Researcher: A tryptophan on one of the helices is the landmark of this site on the Apea-like HEPN domain-containing protein from Vibrio.

The target sequence is: MKLYLTCMECFSGDHWSYPAELQDSGLYTLECRHGHKTNISLQNHRYEVLFELGLNAILDGYYREAISSFTSSLERFYEHAINVICIGHDISVEQRDEVWKMVSAQSERQYGAFSYLYLFGCKDIPPKLPRSKIELRNNVVHKGKIATKAQAIAYGEAVMGVVLPVLARLEQQYSDAIQTLVWEHLANIREASDKVSRPVTMNVGSILSNMENSLTLEEKIGSIQKTRKHYQWVESNFA

The starting binder is this nanobody: DVQLQASGGGSVQAGGSLRLSCVASQNVDDFKSTGWYRQVPGSQRERVALIFKKNAFYAGSVEGRFTISRDNAKNSIYLQMNNLKPEDSAVYYCRAEKKRVYWGQGTQVTVSS

Computed backbone of the complex, before any changes:
Amino acid sequence: MKLYLTCMECFSGDHWSYPAELQDSGLYTLECRHGHKTNISLQNHRYEVLFELGLNAILDGYYREAISSFTSSLERFYEHAINVICIGHDISVEQRDEVWKMVSAQSERQYGAFSYLYLFGCKDIPPKLPRSKIELRNNVVHKGKIATKAQAIAYGEAVMGVVLPVLARLEQQYSDAIQTLVWEHLANIREASDKVSRPVTMNVGSILSNMENSLTLEEKIGSIQKTRKHYQWVESNFA
Amino acid sequence: DVQLQASGGGSVQAGGSLRLSCVASQNVDDFKSTGWYRQVPGSQRERVALIFKKNAFYAGSVEGRFTISRDNAKNSIYLQMNNLKPEDSAVYYCRAEKKRVYWGQGTQVTVSS
Repeated sequence: MKLYLTCMECFSGDHWSYPAELQDSGLYTLECRHGHKTNISLQNHRYEVLFELGLNAILDGYYREAISSFTSSLERFYEHAINVICIGHDISVEQRDEVWKMVSAQSERQYGAFSYLYLFGCKDIPPKLPRSKIELRNNVVHKGKIATKAQAIAYGEAVMGVVLPVLARLEQQYSDAIQTLVWEHLANIREASDKVSRPVTMNVGSILSNMENSLTLEEKIGSIQKTRKHYQWVESNFA
Repeated sequence: DVQLQASGGGSVQAGGSLRLSCVASQNVDDFKSTGWYRQVPGSQRERVALIFKKNAFYAGSVEGRFTISRDNAKNSIYLQMNNLKPEDSAVYYCRAEKKRVYWGQGTQVTVSS
């Protein structure tokens, strides 16, 4: 999966985009063709990026890899939701990080911790990944199952069925905490930035955001395919 | 145990300025996070400004009008509030984070039309 970076100093409306490989840090350095140097911080949370990787894997025909990326997305989402609820109840970063280490090694422990915090914070039972989808994931990850395209799509839809309702409830009840977590995320990335460059923030469209939750998974895959074709055309005609 | 004492609230006309102060019982550079929150009666407390890892962040409603800062020599956290609007009227609380979260007692800001 590639990100397409834009130099804001070169004025919007130019067809210049600069493909970049995903960085684990979320920090990107761009030097445009006019010599402008920019540090770019990816505002998207890890669970959003990992889900987009799963969509790109489906488009490329890598179905077990898509299921793996969607699984990692769901696990990062449980961590995100735990942090949101903790922030909303005045739990410090240090307290959250210490307790997270106790549960982070196993998906079942992560879901258990999330489930009880959600029950406490929201007074509701959270949605759960269906047992059949847990079995599919386990067969793919541990037993070498070759998943079909249909299975990868259904698994991604099941992950959305957990993430989207939870995210909507957290935005209703913990919107201030969600914003705090965005600010902590950006500050962590910016701590490593080049001080001589102008820092900017970038946000890519995500099907796991409330602003895009009207799309089906297949519609989003089609949108990604159109975006890839557009930038290939741009690179061929304006490079 | 950390103690925070907020002050500097008052009444002003719309378009006016106020500076809120929060004095801590310890060095403010020891905090991982410092910030200002506000609350209108009957509403949830909302974040106004935050310093985390030397980065300042602002709620959209106050960005460009408010400035958060720290003065380690005075153990103080400040909120400079300019171009105040009636919707800025609230009790303002300072907050600091070390191993735990600590709150000040609040200071009232009232902005009249």

How do they meet?

Modeller: Every structure and binding outcome here is a computer prediction, with nothing measured. Numbering runs sequentially along each chain, without an antibody scheme.

The binder's Leu50 and Phe57 rest against that tryptophan, Trp183, while its Phe52 meets target Val93, Glu184 and Ala187. Around them, binder Lys32, Arg47, Lys53 and Arg95 form salt bridges with target Glu94, Asp176, Glu191 and Asp90, respectively. CDR3 lies along the target's stretch from Asp90 to Val93.

Researcher: Each round builds on the running best. What does L50P, in CDR2, do?

Modeller: Predicted affinity falls sharply. Leu50 lies against the target's Trp183, but with proline the model cannot place the binder reliably. Proline has less reach and no backbone amide hydrogen, so it may both remove that packing and distort the strand. Leucine stays.

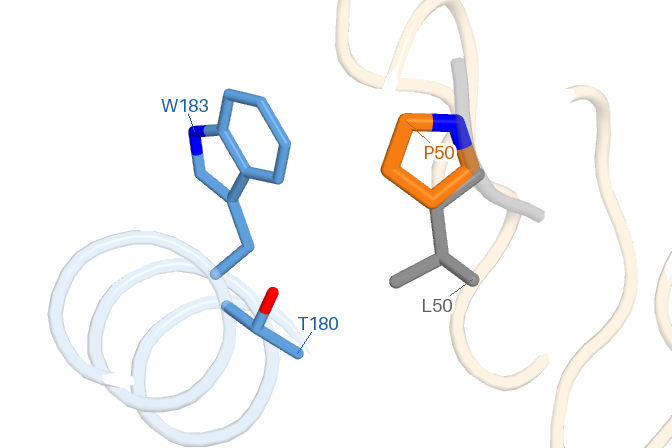
L50P is shown by target Thr180 and Trp183, with the old side chain gray, the new one orange and target residues blue. The close-ups each come from a single predicted structure, whose polar contacts are dashed; the text counts only contacts that most of the models share.

Researcher: And Y58V, further along CDR2?

Modeller: Predicted affinity hardly moves, so Tyr58 stays. It only grazes target Trp183, and valine makes no lasting contact. The pose shifts, costing binder Lys53 its salt bridge to Glu191 and binder Arg47 its packing on Asp176, with no evident penalty.

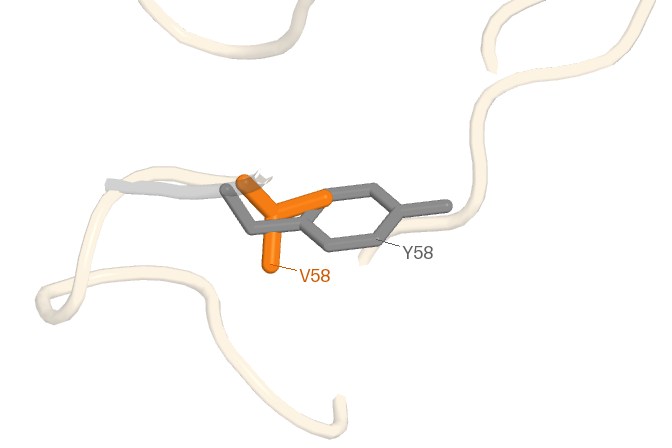
Y58V is shown with the old binder laid onto the new pose and no target residue near enough to draw.

Researcher: What about K98L, in CDR3?

Modeller: This is a better predicted binder and becomes the running best. The contacts don't explain why, since either side chain only brushes target Ser92 and Glu94. Elsewhere, binder Arg47 stops packing on Gln179, and binder Glu97 comes close to the target's similarly charged Glu184, neither an obvious benefit.

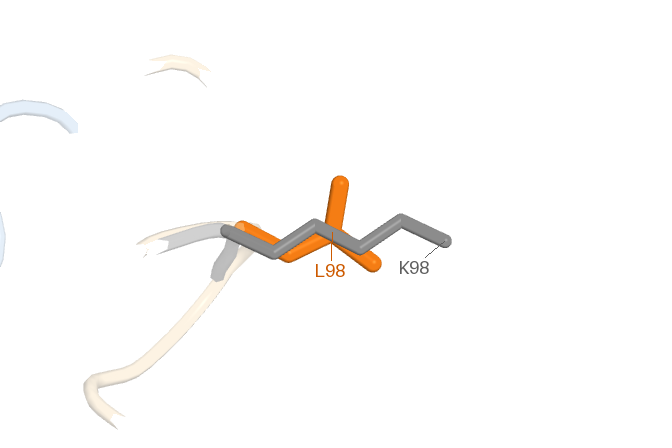
K98L is shown with no target residue close enough to draw.

Researcher: How does F57Y fare in CDR2?

Modeller: It is less likely to bind, by the model. Phe57 sits against target Trp183 and Ala187. With tyrosine the binder adopts another pose, where Tyr57 hydrogen bonds to the backbone of target Tyr4 and Thr6 and touches Thr6, Met8, Val200 and Met202. The added hydroxyl may fit poorly in the original nonpolar patch. Phe57 is kept.

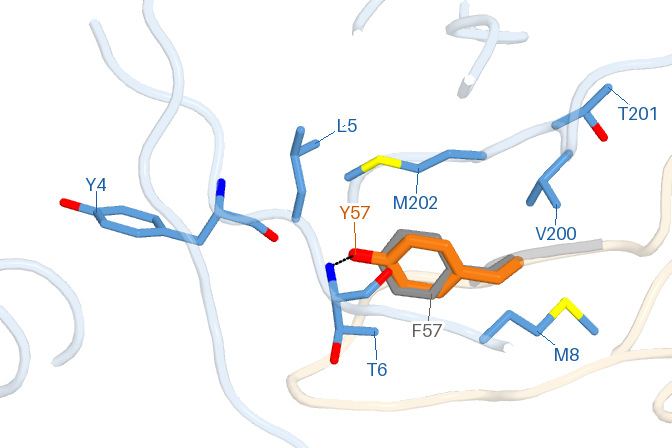
F57Y is shown near target Tyr4, Thr6, Met8, Val200 and Met202, with the old binder laid onto the new pose.

Researcher: What happens with two CDR2 replacements together, K53Y/N55F?

Modeller: Predicted affinity falls, and neither is carried forward. Lys53 offers a hydrogen bond to target Asn188 and a salt bridge to Glu191, while Asn55 touches target Ala187. The variant sits differently, with neither new ring holding a steady contact. Polar residues may suit this edge better, but the round can't apportion the loss.

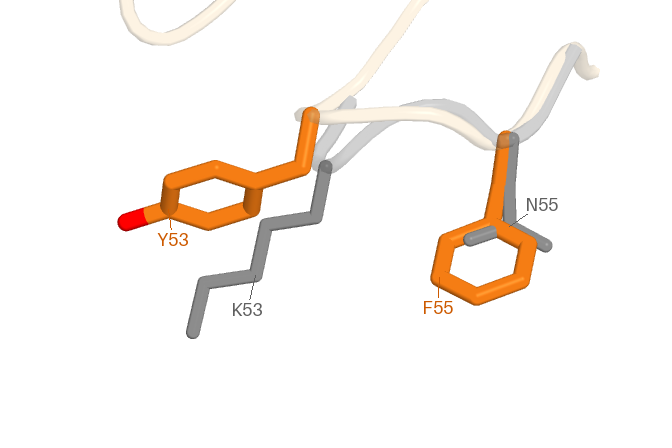
K53Y/N55F is shown with the old binder laid onto the new pose and no target residue within drawing range.

Researcher: And F52I, in the same loop?

Modeller: Predicted affinity rises, and Ile52 joins Leu98 in the running best. Isoleucine keeps the contacts with target Glu184 and Ala187 but trades Val93 for Trp183. A compact, branched side chain plausibly fits better beside the tryptophan. Meanwhile, binder Arg47 regains Gln179 and loses Thr180, hydrogen bond included, and binder Lys53 no longer packs against Asn188.

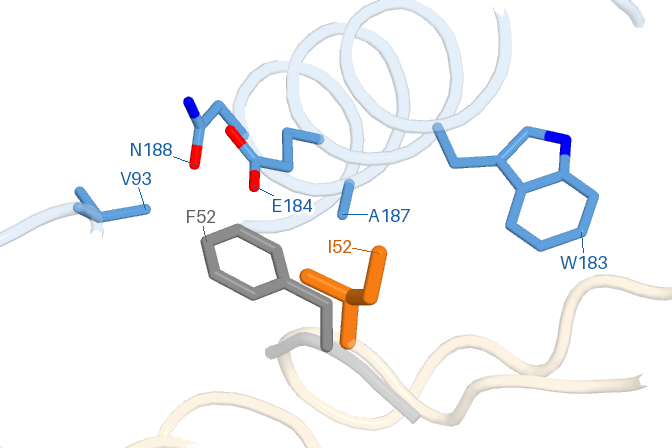
F52I is shown among target Val93, Trp183, Glu184, Ala187 and Asn188.

Researcher: What comes of R100Y, in CDR3?

Modeller: By the model, the design is more likely to bind, so Tyr100 is carried forward. Arginine only skims target Ser92 and Gln95, whereas tyrosine settles against Gln95. Its flat ring probably gives the glutamine a steadier surface than a flexible arginine does.

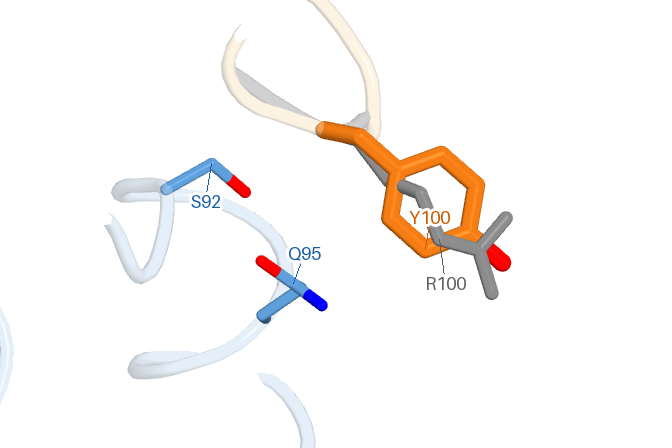
R100Y is shown beside target Ser92 and Gln95.

Researcher: What if L98K now restores the original lysine?

Modeller: The prediction is about level, and Leu98 stays. Both residues remain at the fringe of target Ser92 and Glu94. Leucine's earlier advantage doesn't reappear in this background, which cautions against reading it as a specific hydrophobic contact.

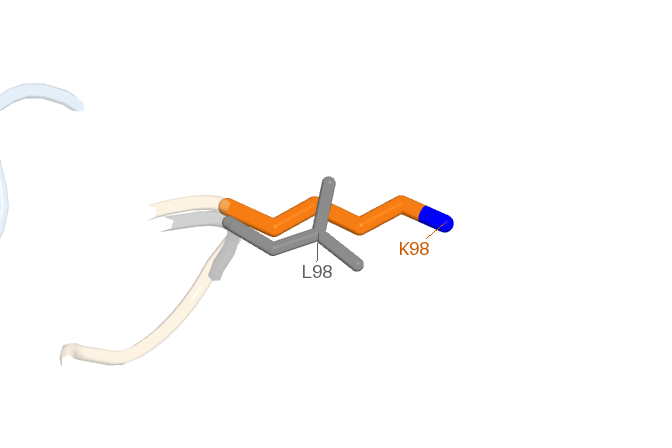
L98K is shown with no target residue near enough to include.

Researcher: And V101L, also in CDR3?

Modeller: It is neither a better nor a poorer predicted binder. Leucine covers target Asp90 and Ser92 as valine does, though the binder's framework Trp103 loses its hydrogen bond to Asp90. The extra carbon appears tolerated without adding anything, and Val101 remains.

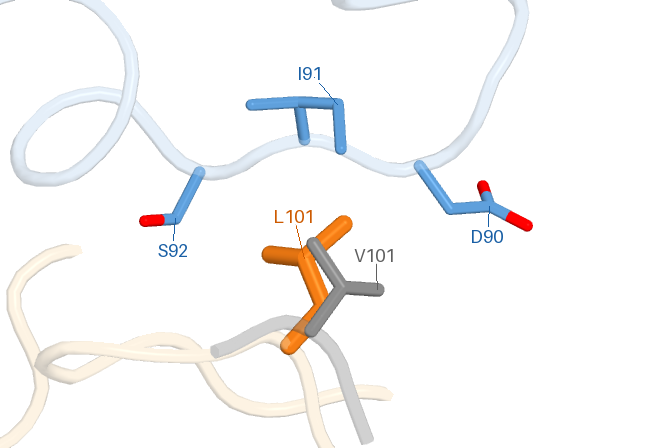
V101L is shown against target Asp90, Ile91 and Ser92.

Researcher: How about I52L/Y100R, spanning CDR2 and CDR3?

Modeller: The pair makes a poorer predicted binder and is dropped. In a different pose, residue 52 leaves target Trp183, Glu184 and Ala187 for Thr6 and His15, while residue 100 loses Gln95 and finds no stable partner. Undoing the favorable tyrosine probably contributes, so this round can't show whether leucine alone is harmful.

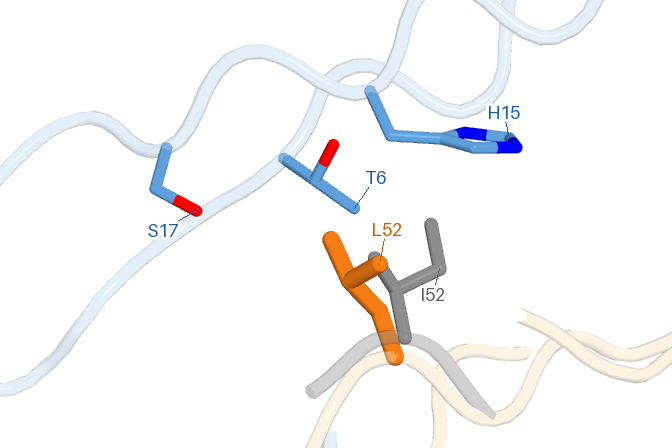
I52L is shown near target Thr6, His15 and Ser17, with the old binder laid onto the new pose.

Researcher: What does Y58F do in CDR2?

Modeller: It leaves predicted affinity essentially unchanged, and Tyr58 stays. With or without the hydroxyl, the ring scarcely reaches target Trp183. Together with the valine result, this suggests the position contributes little.

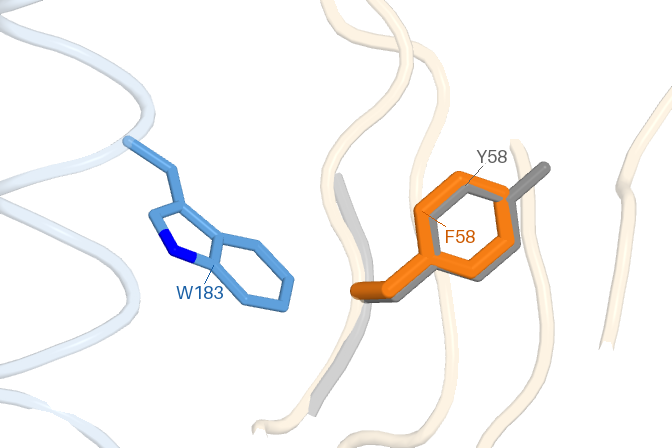
Y58F is shown with target Trp183.

Researcher: And L98I, in CDR3?

Modeller: The design is about as likely to bind, by the model, so the running best keeps leucine. Moving the branch point leaves the same glancing approach to target Ser92 and Glu94, where there seems to be no snug surface to tell the isomers apart.

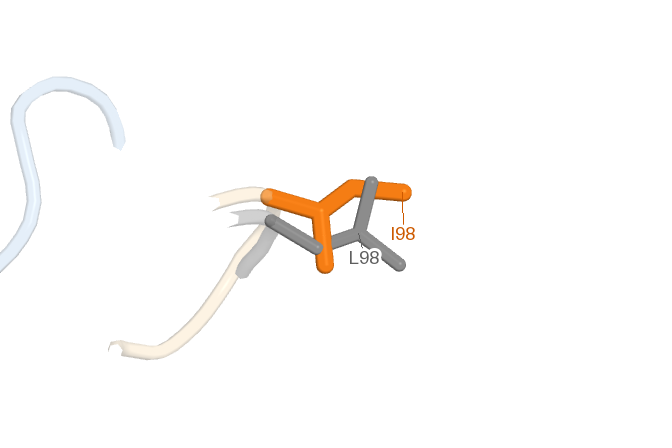
L98I is shown with no target residue close enough to appear.

Researcher: What about the neighboring replacement, K99N?

Modeller: Predicted affinity falls, so Lys99 is retained. Asparagine preserves the backbone hydrogen bond to target Ser92 but loses the packing against Glu94, and binder Trp103 loses its hydrogen bond to Asp90. Lysine's length probably matters. Its charge may also suit the acidic surroundings, although it makes no modelled salt bridge.

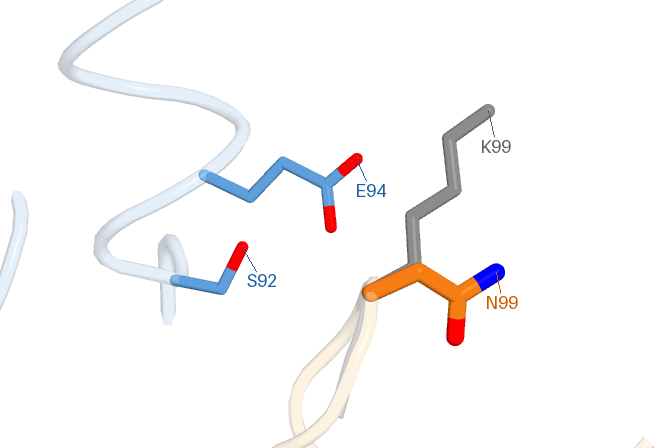
K99N is shown beside target Ser92 and Glu94.

Researcher: How does F57V turn out in CDR2?

Modeller: It is a far poorer predicted binder, and Phe57 stays. In the running best, the ring spans target Trp183, Leu186 and Ala187. Valine ends up on target Thr6 and Met8 in another pose. Since tyrosine also displaces the binder, this patch seems to need a side chain both broad and wholly nonpolar.

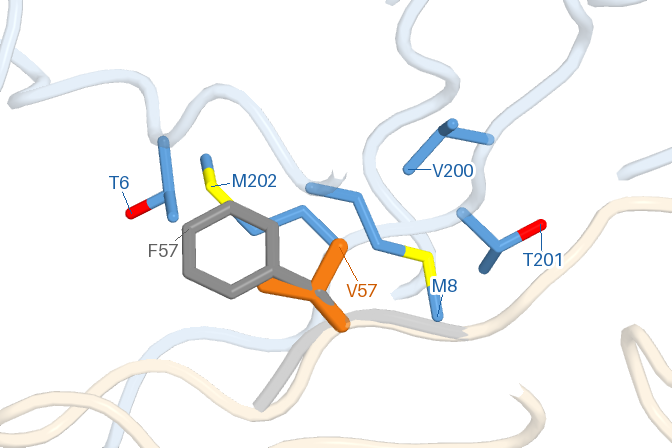
F57V is shown near target Thr6, Met8 and Val200 to Met202, with the old binder laid onto the new pose.

Researcher: And L98N/Y100S, both in CDR3?

Modeller: The model rates this design less likely to bind, so neither replacement is kept. Asn98 stays as marginal to target Ser92 and Glu94 as leucine, while Ser100 only brushes Ser92 and Gln95. Losing the tyrosine's packing on Gln95 is the likelier cause, though the round doesn't isolate it.

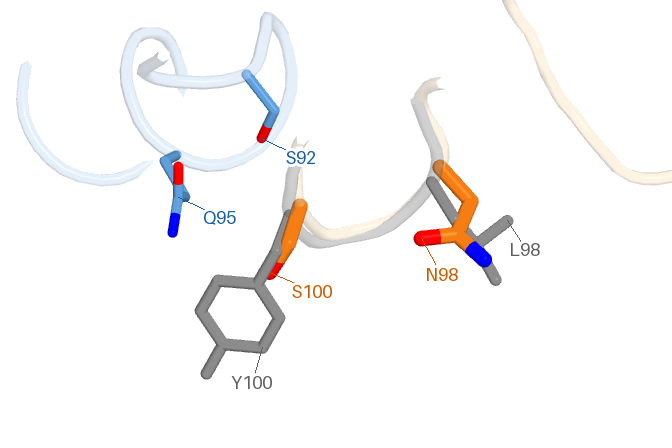
L98N/Y100S is shown with target Ser92 and Gln95.

Researcher: What does K32Y/N55D do, across CDR1 and CDR2?

Modeller: Predicted affinity rises, making this the running best. Residue 32 gives up its salt bridge with target Glu94 and, as tyrosine, lies against Val93 and Glu184. Asn55 by now rests on target Arg190, and aspartate keeps that contact. The ring may add useful packing, and the negative charge may complement the arginine, though no salt bridge appears there. Neither replacement can take the credit alone.

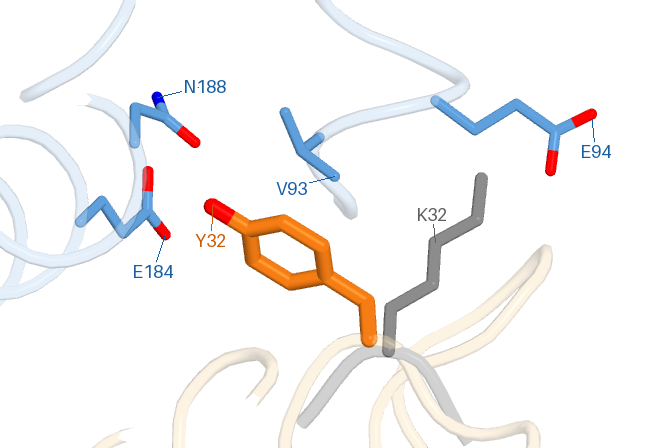
K32Y is shown among target Val93, Glu94, Glu184 and Asn188.

Researcher: Which design is best overall?

Modeller: That one, carrying K32Y/F52I/N55D/K98L/R100Y. It is a far better predicted binder than the start, and the model is confident in its interface.

Its sequence is: DVQLQASGGGSVQAGGSLRLSCVASQNVDDFYSTGWYRQVPGSQRERVALIIKKDAFYAGSVEGRFTISRDNAKNSIYLQMNNLKPEDSAVYYCRAELKYVYWGQGTQVTVSS

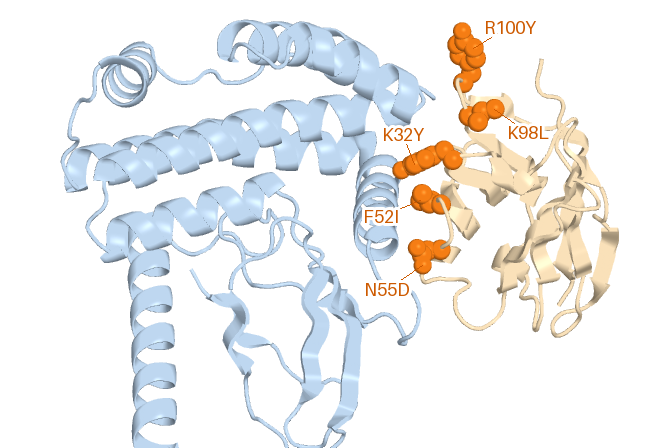
The whole final complex is shown with the target pale blue, the binder pale orange and the side chains that differ from the start as orange spheres.

Researcher: So what does this target want from a binder?

Modeller: The predictions favor a closely fitted nonpolar cluster on target Trp183 and its helix neighbors, made from binder Leu50, Ile52 and Phe57. Long basic side chains flank it, with binder Arg47 pairing with Asp176 and Lys53 with Glu191, though neither is changed alone.

Along the target's Asp90 to Gln95 stretch, they favor the binder's long Lys99 against Glu94, its aromatic Tyr100 against Gln95, and valine or leucine at 101, with Trp103 also meeting Asp90. Binder Tyr32 and Asp55 are favored as a pair, while positions 58 and 98 hardly engage the target and accept several side chains.

Above all, the predictions argue against proline at binder position 50 and valine at 57. They also disfavor a hydroxyl on the Phe57 ring, paired aromatics at 53 and 55, shortening Lys99 to asparagine, and giving up the ring at 100.